Researcher: The target is the 4'-phosphopantetheinyl transferase Sfp from Rhizobiaceae: MKIWQIDLNVLPDQWPDCLAWLNHEEQEKYHGLKNRHDARRFAVAHVALRRILAGWLIIEPWDVKFAYSQWRRPYVLGGPFFSMSRSGGLALVAVSHHPLLGIDVECLDQVVEWSWLETIWSPAEWRRLRTMKNAPELLLRLWVRKEAAVKALGLGLTHPLSQVVVPLSEQTGLNGARLWVRNNQVSHCWRLYDLPTKGGFIGSIVTARPVAPENLAVHAFPP

The starting minibinder is: MSKRLEFFSLSDPESDKLVAEFDAVHERIEELKRAGRPADLAEIRALRFLLEVLFRMLKARRDFQ

Modelled complex:
């Protein structure tokens, strides 16, 4: 498995010619966004994703073909497996030969009024969290962990996050944390890792299999 | 401050509809809270879950769309 971070505020050297690497749907999205700053960030993220996947497949970026699940999550038929998340000026991409991974990232500058989202916590989680002082960064970290887990498990947007219980610790350590999830009466042990992302961002990854610590490094793209 | 939490980083019509719906639901919750009627507590709970869903829809769109 390899994990990349992409600075979305930096145009690639092949700009704007690399826009031709995008498929029809991606180009329609790029041209359809009214805010041109948002459009450039979208295009930078998708160009980087195509270059990363093309490197794994030993093909050209324009030959990468996406399909979509019922939850509009993109994948490549026959692999490799990947997950992407972006917040502000950063994107994270994880790529693996093994299925069932989810990555999530949030910018620390994003102010969230957690009173709007108190339904995401189980009663037990909420009882612990409401006694903690200066917890907004921890709350954002727990949110990122839950989103990464939902992505890995393939759960829908209407699945209550209060049913996705994550570690409440401030750090997972190098070996990560175990995450036990029941699906269709089968319990599975997943792995959750907090990522060493660029300063100002919180990132986590959830995987069905253990990841060696050297494979949790977050590499800048382009290298 | 509340505008820093708005999801306007996406500039497409679908995201704008979701932001408008989020804001309308949030205002409805505040109206019910100001009225202070115990009978409204179940409605407030349902509307708070709708806010979770709308927020997650906006975030999912940001990640790839």

Modeller: Every structure and binding outcome here is computed, not measured.

Researcher: The first step is Leu51Lys, where the binder's leucine grazes target Trp116 and Leu117. Does it do anything to binding at all?

Modeller: Not really, it's predicted to be neutral. Lysine rests against Trp116, its hydrocarbon stem perhaps standing in for leucine. Leu51 stays.

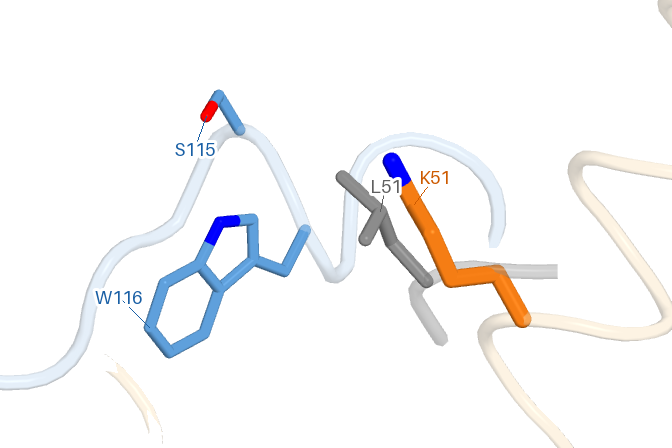
Leu51Lys beside target Ser115 and Trp116, with the old side chain gray, the new one orange and target residues blue. Dashes in these pictures mark polar contacts in a single prediction; the discussion ignores those that don't recur across predictions.

Researcher: Binder Phe64 lies against target His46, Leu49, Tyr68, Pro74 and Met84, its backbone hydrogen-bonding to His46. Is Phe64Tyr positive, negative or null for affinity?

Modeller: Positive, by the prediction. Tyrosine settles against target Arg72, Arg73 and Pro74, a more polar setting that may suit its hydroxyl. This becomes the best design so far.

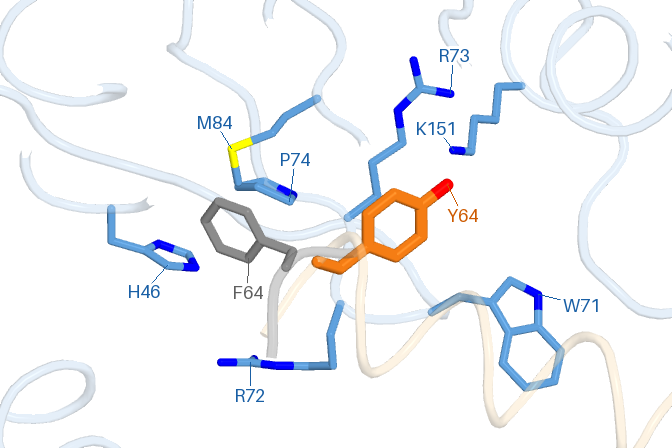
Phe64Tyr with target His46, Arg72, Arg73 and Pro74.

Researcher: Next come Phe8Leu, Glu52Gln and Gln65Lys together. Phe8 brushes target Gln110, and Gln65 leans on target Arg72. Glu52 touches target Ile120 and Leu161, hydrogen-bonding to Thr119 and the Leu161 backbone. True or false: this variant and the best design so far bind about equally?

Modeller: False; the variant is predicted to bind worse and is dropped. Leu8 has no lasting contact, Gln52 keeps its partners, and Lys65 puts positive charge near Arg72. Repulsion may contribute, but this step cannot separate the replacements.

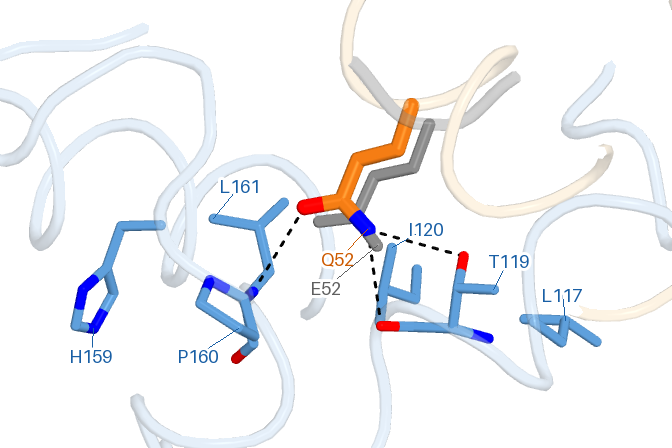
Glu52Gln with target Thr119, Ile120 and Leu161.

Researcher: Arg56, in the binder's third helix, forms a salt bridge with target Glu147, hydrogen-bonds to the backbones of Gly156, Leu157 and His159, and lies against Leu157 and Leu161. How would Arg56Val change the interaction?

Modeller: It would weaken it, according to the model. Valine touches only target Trp71, and the binder shifts position. A short, nonpolar side chain presumably cannot replace that polar network, so Arg56 stays.

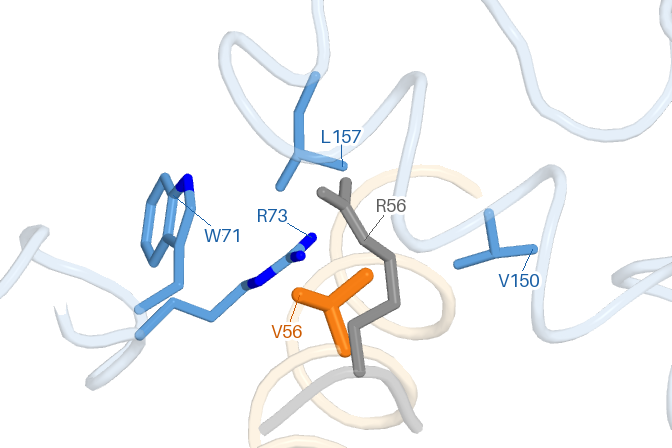
Arg56Val near target Trp71 and Leu157, with the old binder laid onto the new pose.

Researcher: Binder Tyr64 rests on target Arg72, Arg73 and Pro74. Is Tyr64Ala a gain-of-affinity replacement?

Modeller: No, it reduces predicted affinity. Alanine's backbone hydrogen-bonds to target His46, but the ring's packing is gone, which probably explains the loss. Tyr64 stays.

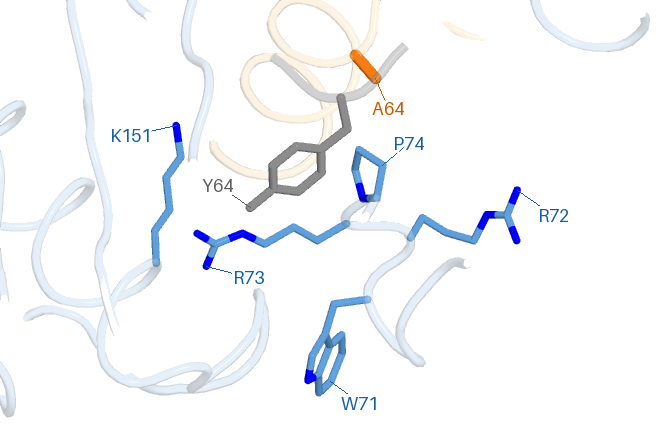
Tyr64Ala with target Arg72, Arg73 and Pro74.

Researcher: Binder Ser9 skims target Asp38, while binder His26 and Gln65 touch target Trp116 and Arg72, respectively. Does combining Ser9Tyr, His26Trp and Gln65Asp do anything to binding?

Modeller: Not really, it's modelled as neutral. Tyr9 still skims Asp38 and Trp26 still meets Trp116, while Asp65 leaves Arg72 for faint contact with target Lys29, Phe42 and His46. The larger rings seem to add little, though opposing effects could cancel. None is kept.

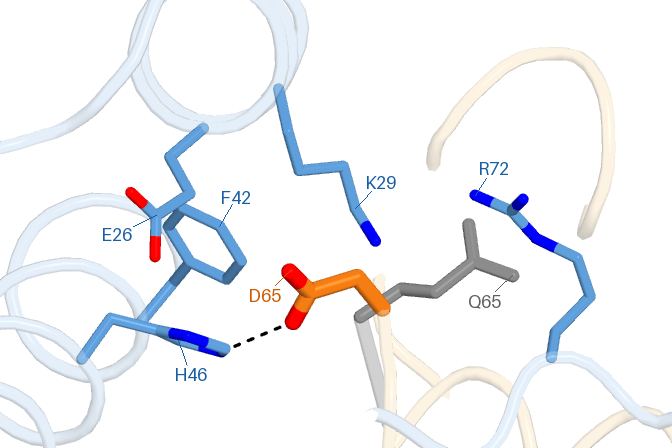
Gln65Asp with target Lys29, Phe42, His46 and Arg72.

Researcher: Phe7, in the binder's first helix, sits against target Ser87 and Gln110. How would you rate Phe7Ile for affinity?

Modeller: Null, most likely, going by the prediction. Isoleucine keeps Gln110 and trades Ser87 for target Trp143, so either hydrophobic shape seems acceptable. Phe7 stays.

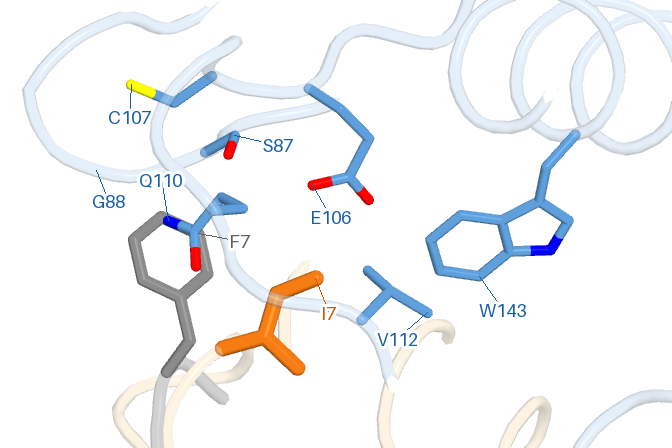
Phe7Ile with target Ser87, Gln110 and Trp143.

Researcher: Now take Ser9Gly, Glu52Gln and Met57Gln. On the target, Ser9 grazes Asp38, Glu52 engages Thr119, Ile120 and Leu161, and Met57 touches Leu157. Is it true that binding stays about equal?

Modeller: True, as computed. Gly9 still grazes Asp38, Gln52 lacks the hydrogen bond to the Leu161 backbone, and Gln57 scarcely reaches Leu157. Those losses may be minor or offset. None of these replacements is carried forward from this step.

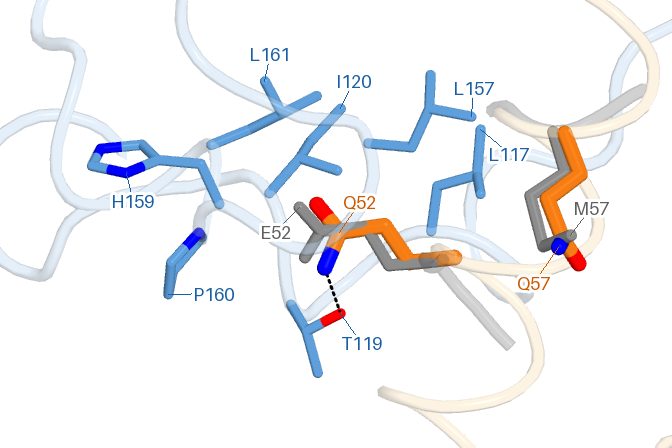
Glu52Gln and Met57Gln with target Thr119, Leu157 and Leu161.

Researcher: Binder Arg56 holds target Glu147 and the loop around Leu157. Does Arg56His leave binding intact?

Modeller: No, it severely impairs predicted binding. Histidine touches target Val150 but makes neither the salt bridge nor the loop hydrogen bonds, probably because it is shorter and mostly uncharged. Arg56 stays.

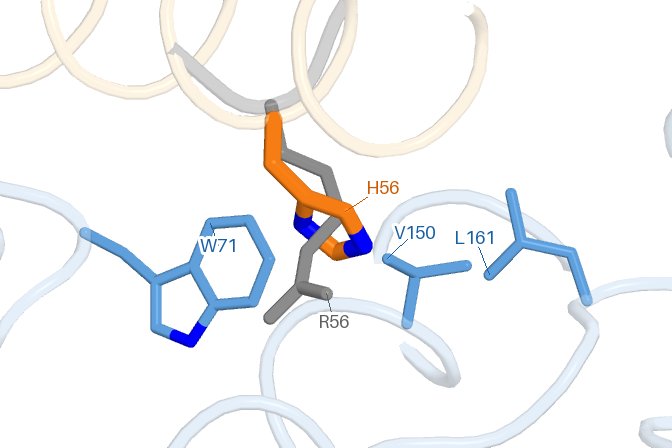
Arg56His near target Trp71, Val150 and Leu161, with the old binder laid onto the new pose.

Researcher: Ser9, in a binder loop, only brushes target Asp38. How would Ser9Gly alone change the interaction?

Modeller: It is expected to strengthen it, and Gly9 joins the best design so far. Glycine merely skims target Leu33 and Asp38. Elsewhere, binder Asp16 pairs with target Lys34 and binder Leu51 and Phe55 meet target Trp116, while binder Asp12 loses its salt bridge to target Lys29. A more flexible loop may help the helices settle.

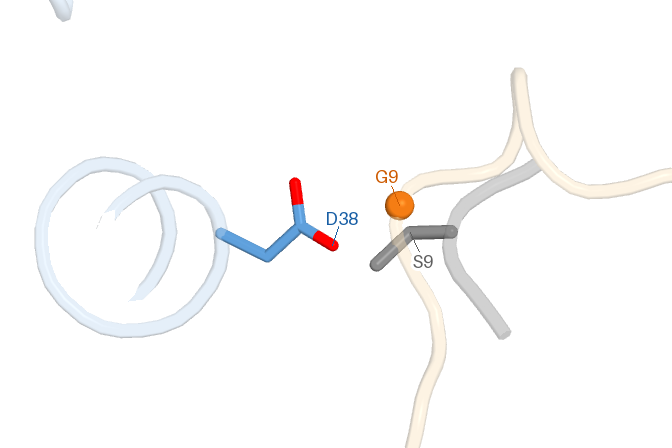
Ser9Gly beside target Asp38.

Researcher: Binder Arg4 touches target Trp116, binder Val19 has no stable target contact, and binder Arg48 forms a salt bridge with target Glu118. Do Arg4Val, Val19Ala and Arg48Gln together gain affinity?

Modeller: Yes, predicted affinity improves, and all three are kept. Val4 still touches Trp116, Ala19 stays off the interface, and Gln48 hydrogen-bonds to Glu118. Binder Lys3 also reaches Trp116, and binder Phe7 gains contacts with target Gln110 and Trp143. The first helix may sit better, but no single replacement can take the credit.

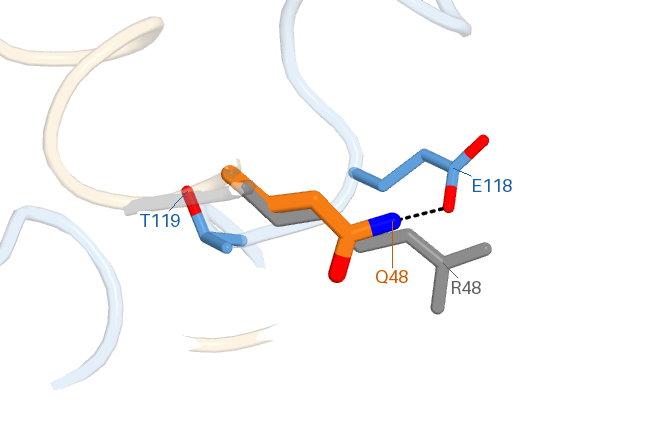
Arg48Gln with target Glu118 and Thr119.

Researcher: Does Arg56Glu do anything to binding, at the arginine that links target Glu147 and the Leu157 loop?

Modeller: Yes, it greatly weakens it in the model and is dropped. Glutamate touches target Val150, loses the loop hydrogen bonds and brings negative charge near Glu147. Repulsion probably compounds the loss of arginine's network.

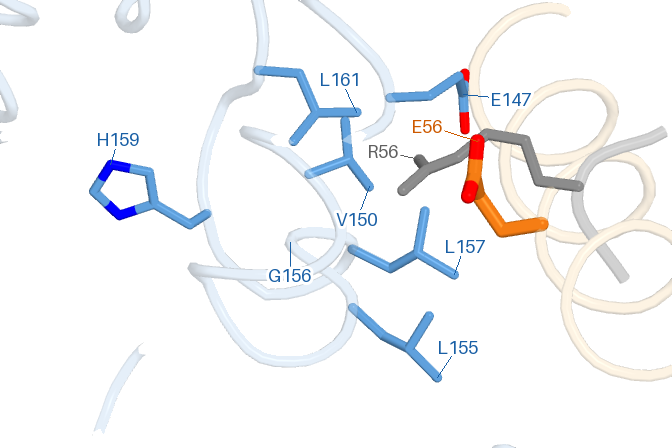
Arg56Glu with target Glu147, Val150 and Leu157.

Researcher: Binder Glu52 hydrogen-bonds to target Thr119 and the Leu161 backbone, and contacts Ile120. Rate Glu52Gln alone: positive, negative or null?

Modeller: Negative for predicted affinity, so Glu52 stays. Glutamine keeps those contacts and adds a hydrogen bond to the Thr119 backbone, so the contacts don't explain it. In the earlier combination with Ser9Gly, this cost may have masked glycine's benefit.

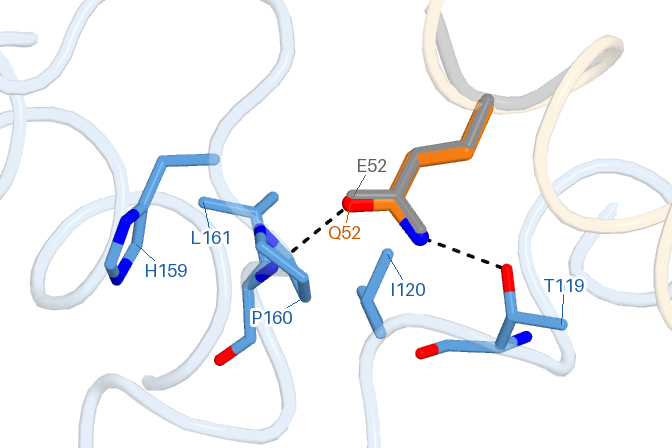
Glu52Gln among target Thr119, Ile120, Pro160 and Leu161.

Researcher: Binder Arg62 forms a salt bridge with target Glu106, hydrogen-bonds to Arg86 and lies along Arg86 and Ser87. True or false: Arg62Tyr binds about as well as the best design so far?

Modeller: False; it is predicted to bind far worse. Tyrosine stays against Arg86 and Ser87 and hydrogen-bonds to the backbone of target Gly88, but the salt bridge disappears. That suggests positive charge matters here. Arg62 stays.

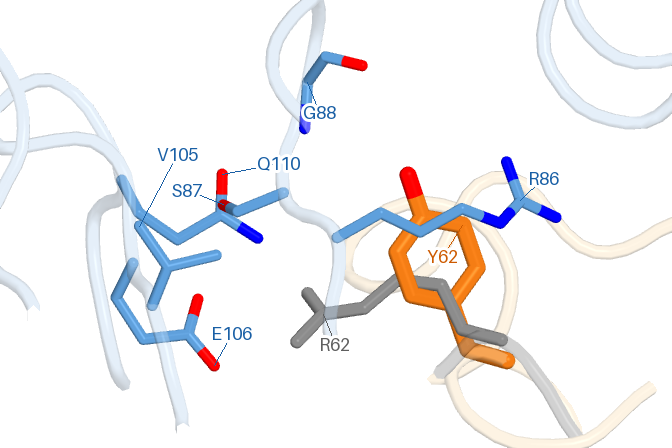
Arg62Tyr with target Arg86, Ser87, Gly88 and Glu106.

Researcher: Val53, in the binder's third helix, touches target Thr158. Does Val53Met leave binding intact?

Modeller: Yes, predicted binding is essentially untouched. Methionine meets the same threonine, and its extra length apparently adds little. Val53 stays.

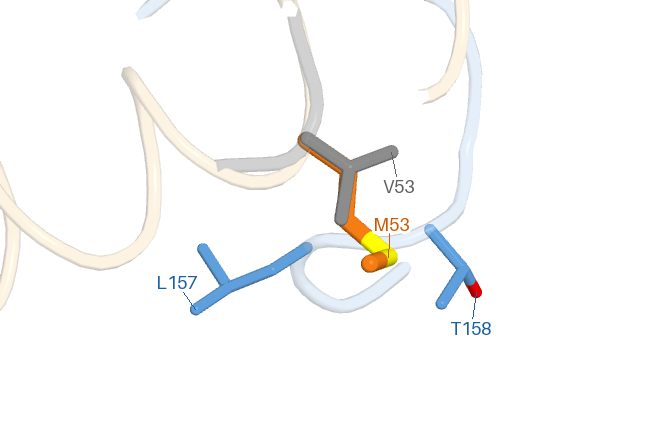
Val53Met with target Leu157 and Thr158.

Researcher: Binder Ser11 hydrogen-bonds to target Lys34 and Asn35, binder Arg56 holds target Glu147 and the Leu157 loop, and binder Met57 touches target Trp71 and Leu157. How would Ser11Thr, Arg56Ala and Met57Tyr together change the interaction?

Modeller: They are predicted to weaken it greatly and are dropped. Thr11 and Ala56 make no lasting contacts, and Tyr57 keeps only Trp71. Losing arginine is a plausible cause, given the other replacements there, but it isn't isolated.

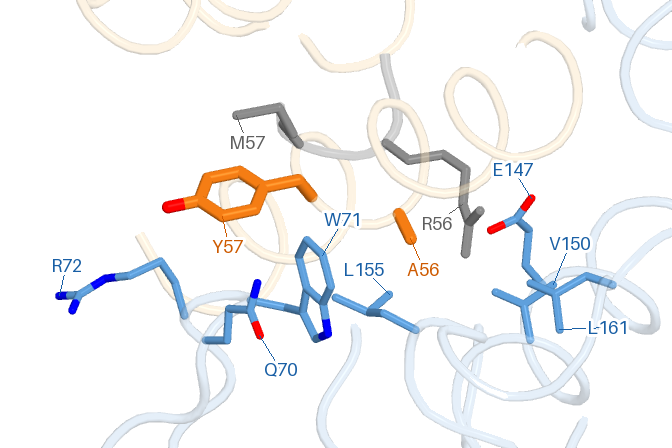
Arg56Ala and Met57Tyr with target Trp71, Glu147 and Leu161.

Researcher: Which design is best overall?

Modeller: The one carrying Arg4Val, Ser9Gly, Val19Ala, Arg48Gln and Phe64Tyr, predicted to bind far better than the start, with a confidently modelled interface: MSKVLEFFGLSDPESDKLAAEFDAVHERIEELKRAGRPADLAEIRALQFLLEVLFRMLKARRDYQ

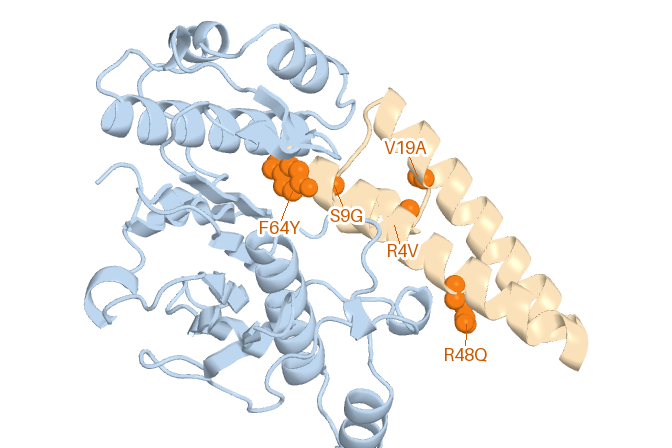
The final complex, with the target pale blue, the binder pale orange and side chains that differ from the start as orange spheres.

Researcher: What does this target want from a binder?

Modeller: The predictions favor a third helix offering long, positive side chains to the target's acids: Arg56 for Glu147 and the nearby loop backbone, and Arg62 for Glu106. They also favor glutamate over glutamine at binder position 52, tyrosine at 64 against target Arg73 and Pro74, and glycine at loop position 9.

Other contacts look important but are untested by replacement. Binder Lys59 pairs with target Asp104 and Glu106, binder Asp63 pairs with target Lys151, and binder Phe22 and Phe55 cover target Trp116.

Binder positions 7, 51 and 53 tolerate the replacements tried. The predictions argue against shortening Arg56 or reversing its charge, trading Arg62 for a neutral ring, and stripping the ring from position 64.